The starting design was a 125-residue nanobody (VHH) against ribonuclease P protein component 4 from candidate division MSBL1. All structures and binding effects described here were computed, and none of the binders was made or assayed.

Target sequence: MGKMAGRSDLKKIALERVERLLDFASSVFKRRPDLAHRYAELAWKIKTRYNLRLPRRFKRKFCRKCQSFWAPGETCRVRLRPSSPPHLAITCLKCGYVQRIPYKE

Starting design: QVQLVETGGGLVQAGGSLRLSCAASGRNSKQHAWAWFRQAPGTEREFVALIILDDMDDYADSVKGRFVISRDNDKNMAYLQMNSLKSEDTAIYYCGAARPDEITGPIRESNFDYWGQGTQVTVSS

Predicted structure:
Amino acid sequence: MGKMAGRSDLKKIALERVERLLDFASSVFKRRPDLAHRYAELAWKIKTRYNLRLPRRFKRKFCRKCQSFWAPGETCRVRLRPSSPPHLAITCLKCGYVQRIPYKE
Amino acid sequence: QVQLVETGGGLVQAGGSLRLSCAASGRNSKQHAWAWFRQAPGTEREFVALIILDDMDDYADSVKGRFVISRDNDKNMAYLQMNSLKSEDTAIYYCGAARPDEITGPIRESNFDYWGQGTQVTVSS
């Protein structure tokens, strides 16, 4: 009799796959940026299919609008804005989308 | 005005682990970007790891999968967890910190305003 996975087990497995894909994307980005983008897009599809909540550091590994892989300084521009309120502004260099994340002083 | 102090260096056998710490102190000492660089004898300083807030990180290819950068905002500290150490990791490790306006292009020493004195890491075979 095969083991049946519950809903929480499926999400845990899916989350591990997303994290592994984003780590792979990071490791290949400089040599194969095309593969890095494909891995990020696949990670986004899995995240969406299973309605996953990603750990904070993985949320910024790809653009939420175009799903391209984000490497700071390479495929996104990162700026710290001190006003209205203080926030991190990440601009996707592939599609122009700007993600703004509040931070505390 | 901001002073950075690295701790946690030492001698370790290949395959072992070390954790480096960097503490910032001084007036208006809160930093939003942190980096580790390293320098082996006879070489230029090289980038190791970057963290911006708790949101973005990046690593040199030579350390990906083995090293993890982190920070503690409340303590105004950054950390570098170094696992599966190799003799090639032997170097003086420097902590850098900044409130950068912008990061574009390759991550360079000039992106960081403050630097520590360094801590020696020696990995024996």
């Amino acid at each position: 009799m095969g083991k049946m996975a519950g809903r929480s087990d499926l999400k845990k497995i899916a989350l591990e796959r997303v994290e592994r894909l984003l780590d792979f994307a990071s490791s290949v980005f400089k040599r194969r940026p095309d593969l890095a983008h494909r891995y990020a897009e696949l990670a986004w599809k899995i995240k969406t299919r299973y309605n996953l909540r990603l750990p904070r550091r993985f949320k910024r590994k790809f653009c939420r609008k175009c799903q391209s892989f984000w490497a700071p300084g390479e495929t996104c521009r990162v700026r710290l804005r001190p006003s209205s309120p203080p926030h991190l502004a990440i601009t996707c260099l592939k599609c122009g989308y700007v993600q703004r994340i509040p931070y505390k002083e | 005005q901001v002073q950075l102090v690295e701790t946690g260096g030492g001698l370790v056998q290949a395959g072992g682990s070390l954790r480096l710490s960097c503490a910032a102190s001084g007036r208006n000492s809160k930093q939003h970007a942190w980096a580790w660089f390293r320098q082996a004898p006879g070489t230029e300083r090289e980038f190791v790891a970057l963290i911006i807030l708790d949101d973005m990180d990046d690593y040199a290819d030579s350390v990906k999968g083995r090293f993890v950068i982190s920070r503690d905002n409340d303590k105004n500290m950054a950390y570098l967890q170094m696992n599966s150490l190799k003799s090639e990791d032997t170097a003086i490790y420097y902590c850098g910190a900044a409130r950068p306006d912008e990061i574009t292009g390759p991550i360079r020493e000039s992106n960081f305003d403050y630097w520590g004195q360094g801590t020696q890491v020696t990995v024996s075979s």

Both chains are numbered sequentially, without an antibody numbering scheme. The binder's CDR2 laid Ile52, Leu53 and Met56 on a hydrophobic strand surface formed by target Val78, Leu80, Leu88 and Ile90, while its aspartates met target Arg56, Arg60 and Lys61. CDR3 made backbone hydrogen bonds to target Gly73 and Val78. Each candidate carried one swap and was compared with the reference, the best design up to that point.

## Candidate E102R

Binder Glu102, in CDR3, packed on target Arg77 and Arg79 and formed a salt bridge with the latter. Swapping it for arginine was predicted to be advantageous, and this candidate became the reference. Arg102 held no stable contact, but binder Asp101 now packed on target Arg79 and hydrogen-bonded to the Leu80 backbone, while CDR2 lost some packing. The benefit may have come from the loop resettling, since charge pairing would have favored glutamate.

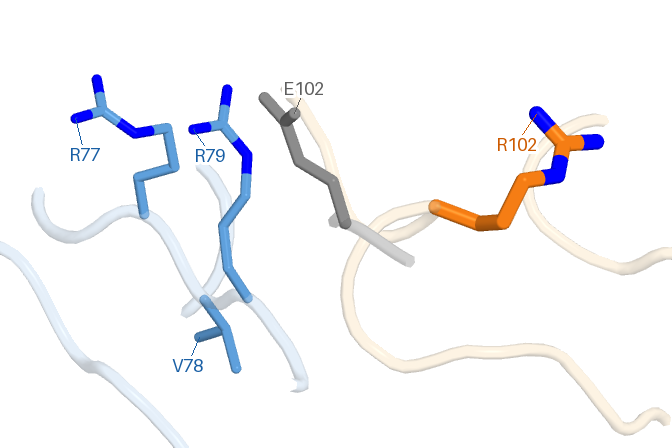
E102R beside target Arg77, Val78 and Arg79, with the old side chain gray, the new one orange and target residues blue. Dashes in these pictures mark polar contacts in a single prediction; only those that persist from model to model count as bonds in the text.

## Candidate I103L

Binder Ile103, in CDR3, rested on target Pro72. With leucine there, predicted affinity fell. Leu103 only grazed target Gly73, Val78 and Arg79, and binder Asp101 lost its hydrogen bond to target Leu80. The two side chains are the same size, so isoleucine's branching near the backbone probably mattered for seating the loop.

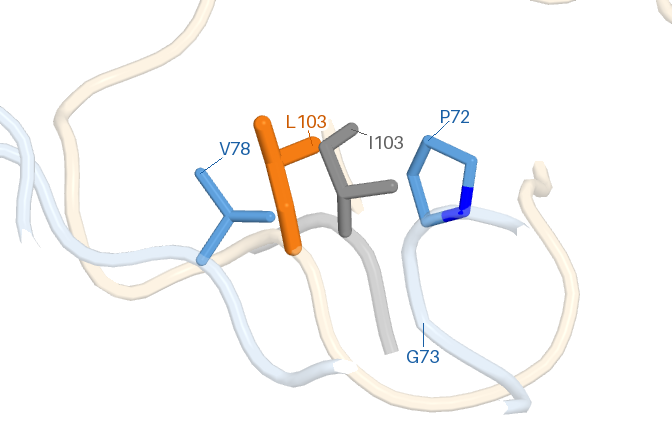
I103L with target Pro72, Gly73 and Val78.

## Candidate D55G

In CDR2, binder Asp55 formed salt bridges with target Arg56 and Arg60 and packed on Arg56 and Ile101. Glycine was predicted to be tolerated, leaving the reference unchanged. Gly55 made only glancing contacts, but binder Asp54 picked up a salt bridge to target Arg56 and a backbone hydrogen bond to Arg60, which may have compensated.

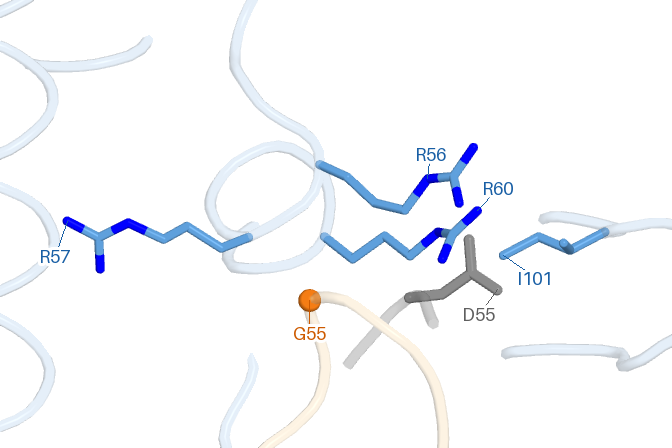
D55G with target Arg56, Arg57, Arg60 and Ile101.

## Candidate K30R

Binder Lys30, in CDR1, lay just within reach of target Glu105. The swap to arginine left predicted affinity about the same and was not kept. Arg30 was equally distant, so exchanging one positive side chain for another at this edge apparently mattered little.

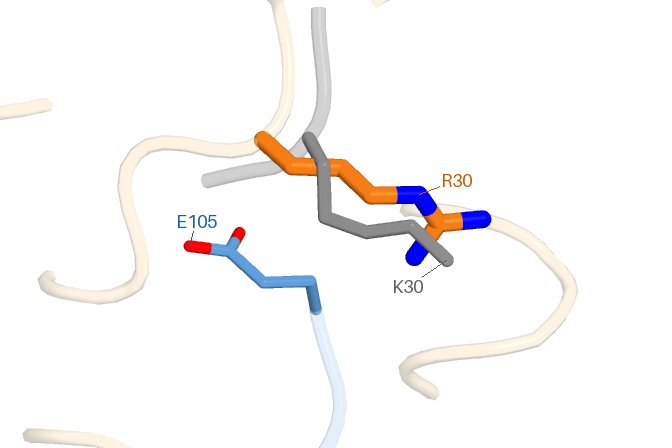
K30R near target Glu105.

## Candidate D55A

Alanine replaced binder Asp55, the salt-bridge partner of target Arg56 and Arg60. The predicted effect was neutral, and the reference stood. Ala55 brushed target Arg60, Leu88 and Ile101, and binder Met56 gained packing on target Cys76. No replacement salt bridge appeared, suggesting that the original pairs contributed little net binding.

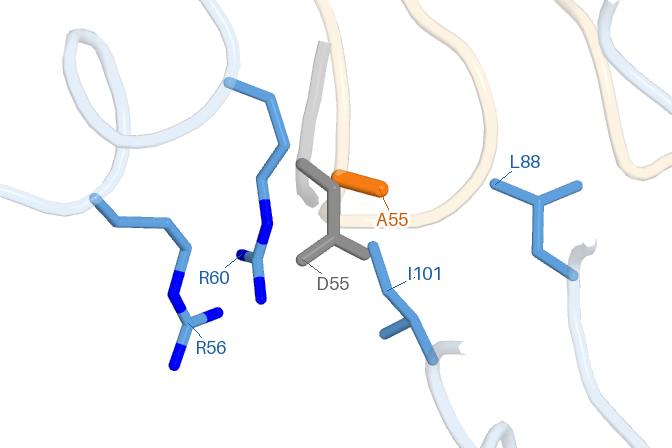
D55A with target Arg56, Arg60, Leu88 and Ile101.

## Candidate T104L

In the reference, CDR3 residue Thr104 made only faint contact with target Gly73. Leucine was expected to reduce affinity and was set aside. Leu104 formed a backbone hydrogen bond with target Val78, while binder Pro100 moved from target Leu80 to Pro82 and binder Asp101 left target Arg79. The bulkier residue seems to have shifted the loop along the strand.

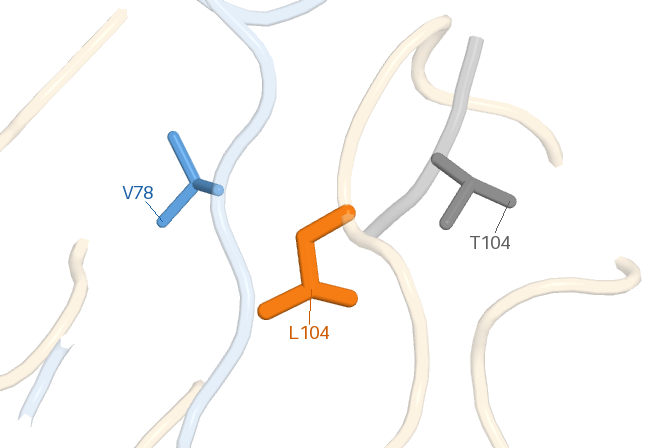
T104L with target Val78, the old binder superposed on the new pose.

## Candidate D58F

Binder Asp58, in CDR2, scarcely reached target Pro72. Phenylalanine brought no clear change in predicted affinity and was not adopted. Its ring packed on target Phe69, Ala71 and Pro72, a chemically suitable surface, and the contacts did not explain why this gave no gain.

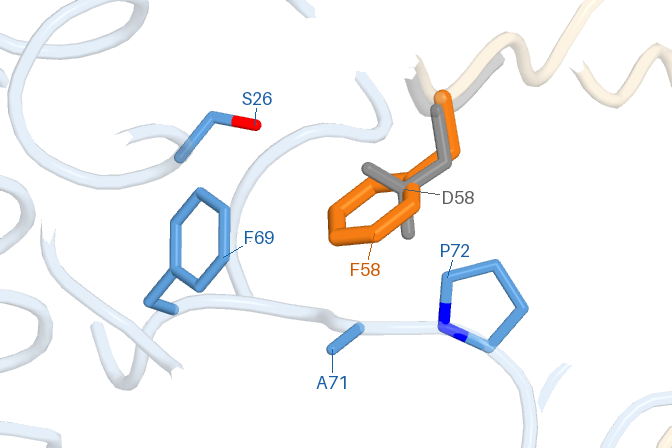
D58F with target Ser26, Phe69, Ala71 and Pro72.

## Candidate P100F

Binder Pro100, in CDR3, packed on target Leu80 and Leu88. The swap to phenylalanine was predicted to be tolerated, without displacing the reference. Phe100 lay on target Pro82 instead. Binder Ile52 and Leu53 gained packing on target Leu80, perhaps offsetting the loss of binder Asp101's contacts with target Arg79 and Leu80.

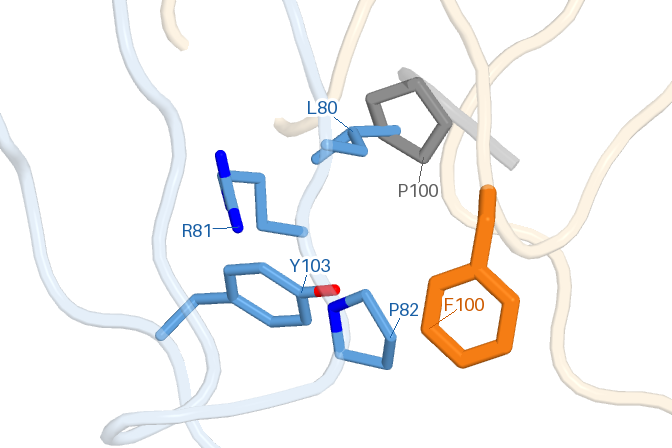
P100F with target Leu80, Arg81, Pro82 and Tyr103, the old binder superposed on the new pose.

## Candidate I107S

CDR3 residue Ile107 was in marginal contact with target Pro72. The predicted effect of serine was negative, so the swap was dropped. Ser107 had no lasting target contact, binder Pro100 slid from target Leu80 to Pro82, and binder Asp101 lost its hold on target Arg79 and Leu80. Isoleucine may have supported the loop's shape more than it bound the target.

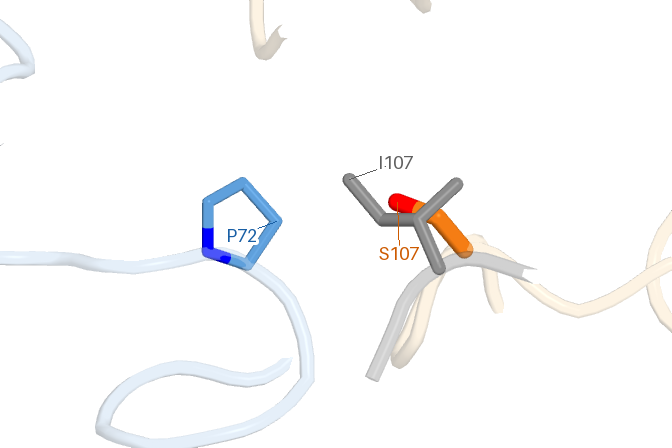
I107S near target Pro72.

## Candidate I52Y

Binder Ile52, in CDR2, sat against target Val78 and Leu88. Tyrosine was predicted to be severely damaging and was rejected. The complex could not be modelled with confidence, so no new contacts could be assigned. A large ring with a polar hydroxyl plausibly did not fit this aliphatic patch.

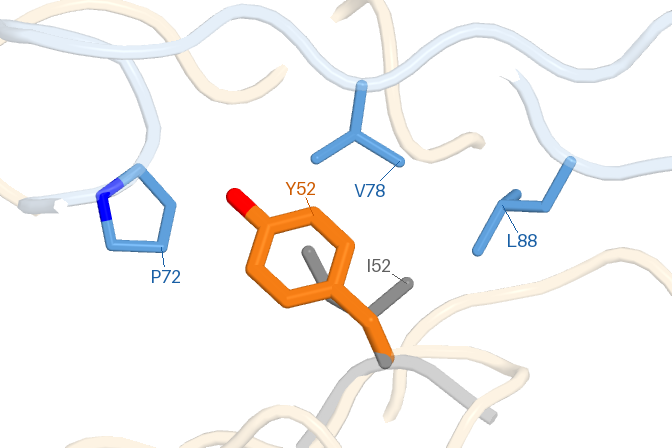
I52Y with target Pro72, Val78 and Leu88.

## Candidate D55M

This swap put methionine in place of binder Asp55, which paired with target Arg56 and Arg60 and touched Ile101. Predicted affinity held roughly steady, and the reference was retained. Met55 packed on target Leu88, Ile101 and Tyr103. Together with glycine and alanine, it suggested that the position required neither charge nor bulk.

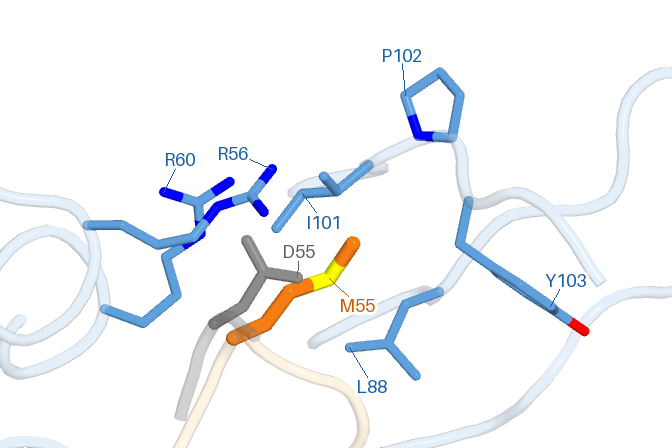
D55M with target Arg56, Arg60, Leu88, Ile101 and Tyr103.

## Candidate G105N

Binder Gly105, in CDR3, shared a backbone hydrogen bond with target Gly73. With asparagine, predicted affinity fell sharply, and glycine was kept. Asn105 packed on and hydrogen-bonded to target Glu74, but the Gly73 bond was gone. Binder Leu50 and Ile103 left target Pro72, and binder Asp101 lost its bond to target Leu80. The close backbone approach probably depended on having no side chain here.

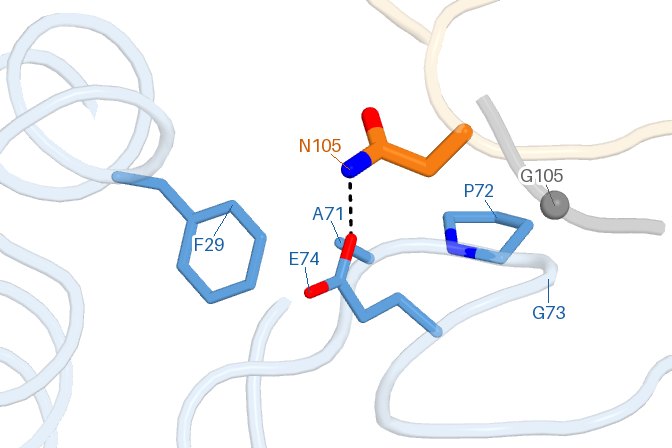
G105N with target Ala71, Pro72, Gly73 and Glu74.

## Candidate D101L

CDR3 residue Asp101 packed on target Arg79 and hydrogen-bonded to the Leu80 backbone. Leucine was expected to enhance affinity, and this candidate, which also carried E102R, became the reference. Leu101 bonded backbone to backbone with target Leu80. Binder Ile52 and Leu53 gained packing on that same residue, although binder His32 lost it and other packing shifted. The gain may have reflected better strand pairing and closer CDR2 coverage, since the leucine itself showed no steady packing.

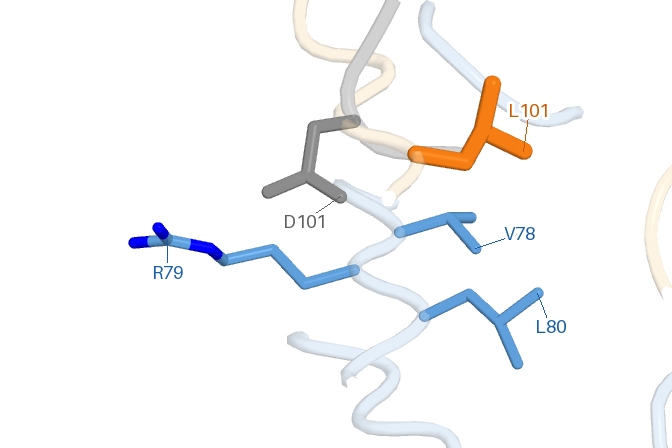
D101L with target Val78, Arg79 and Leu80.

## Candidate D54E

Binder Asp54, in CDR2, made a backbone hydrogen bond with target Arg57. Lengthening it to glutamate had a neutral predicted effect and was not carried forward. Glu54 packed on target Arg56 instead, apparently an even trade that kept a negative charge beside the basic helix.

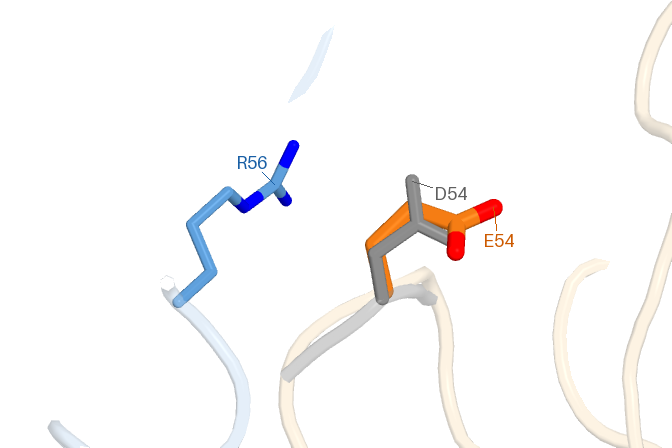
D54E with target Arg56.

## Candidate D58Y

Binder Asp58 now packed on target Pro72. Tyrosine was predicted to be damaging, and the reference stood. Tyr58 covered target Phe69, Ala71 and Pro72, as phenylalanine had, but binder Asp55, Lys64 and Arg102 lost contacts with target Leu88, Ser26 and Arg79, respectively. The hydroxyl may have disturbed the pose, though the two rings were tried on different references, so its role was not isolated.

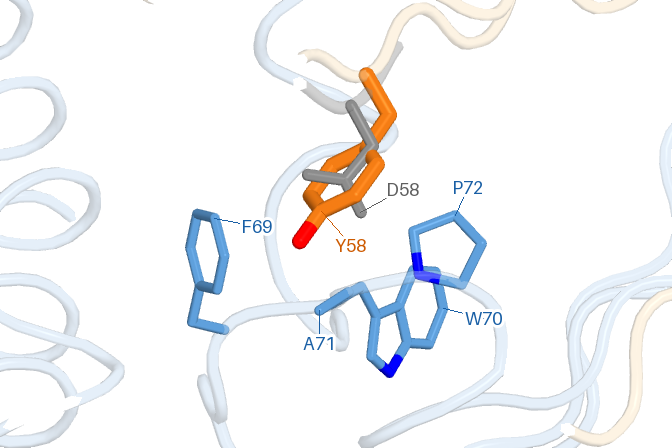
D58Y with target Phe69, Trp70, Ala71 and Pro72.

## Candidate T104S

In this reference, binder Thr104 lay against target Arg77. Serine was predicted to be tolerated but was not adopted. Ser104 kept the same contact, so the methyl group seemed dispensable. Set beside the leucine result, this suggested a preference for a small polar residue.

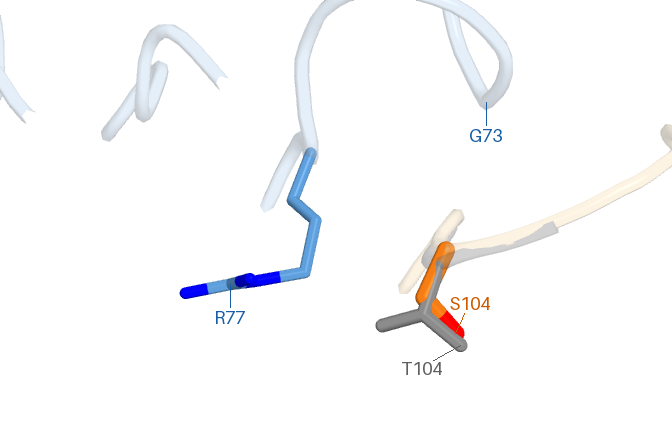
T104S with target Gly73 and Arg77.

## Candidate R99F

Binder Arg99, in CDR3, formed a salt bridge with target Glu105. Predicted affinity was essentially unchanged with phenylalanine, and arginine stayed. Phe99 packed on target Leu80, Pro82 and Tyr103, so hydrophobic contact probably made up for the lost ion pair.

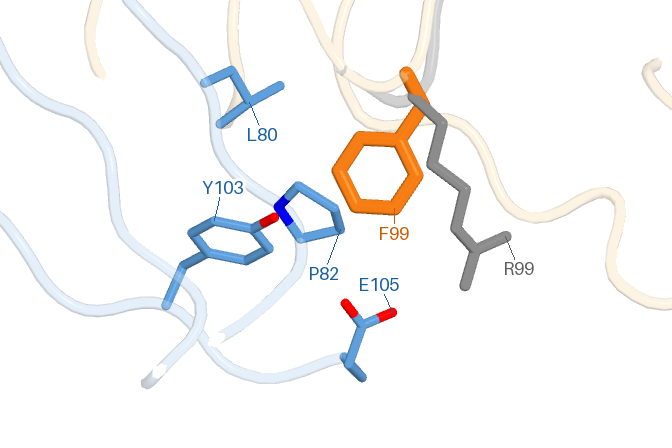
R99F with target Leu80, Pro82, Tyr103 and Glu105.

## The resulting design

The best design was E102R+D101L. Its predicted affinity was far above that of the start, and its interface was modelled with confidence. In it, binder Arg102 packed on target Arg79 despite their like charges.

Final design: QVQLVETGGGLVQAGGSLRLSCAASGRNSKQHAWAWFRQAPGTEREFVALIILDDMDDYADSVKGRFVISRDNDKNMAYLQMNSLKSEDTAIYYCGAARPLRITGPIRESNFDYWGQGTQVTVSS

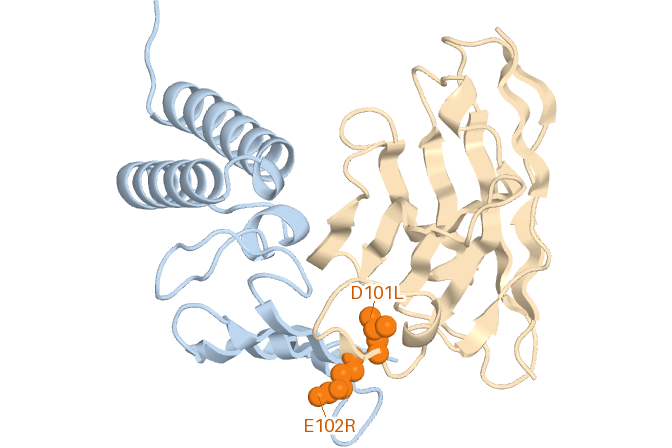
The whole final complex, with the target pale blue, the binder pale orange and the side chains that differ from the start as orange spheres.

## What the predictions favored

The predictions favored a binder that covered the target's hydrophobic strands and paired with its exposed backbone. Binder Ile52, Leu53 and Met56 supplied nonpolar cover for target Val78, Leu80, Leu88 and Ile90, although only position 52 was varied. In CDR3, Leu101 and Ile103 bonded to the backbone of target Leu80 and Val78. The preferred binder residues were leucine over aspartate at 101, arginine over glutamate at 102, isoleucine at 52, 103 and 107, a small polar residue at 104, and glycine at 105.

Individual salt bridges appeared less important than the seating of CDR3, since those from binder positions 55, 99 and 102 could each be removed without predicted cost. Binder positions 30, 54 and 100 also accepted the swaps tried, and aromatic packing at 58 brought no predicted benefit. The predictions weighed most heavily against tyrosine at 52 and asparagine at 105, and also against leucine at 103 or 104, serine at 107 and tyrosine at 58.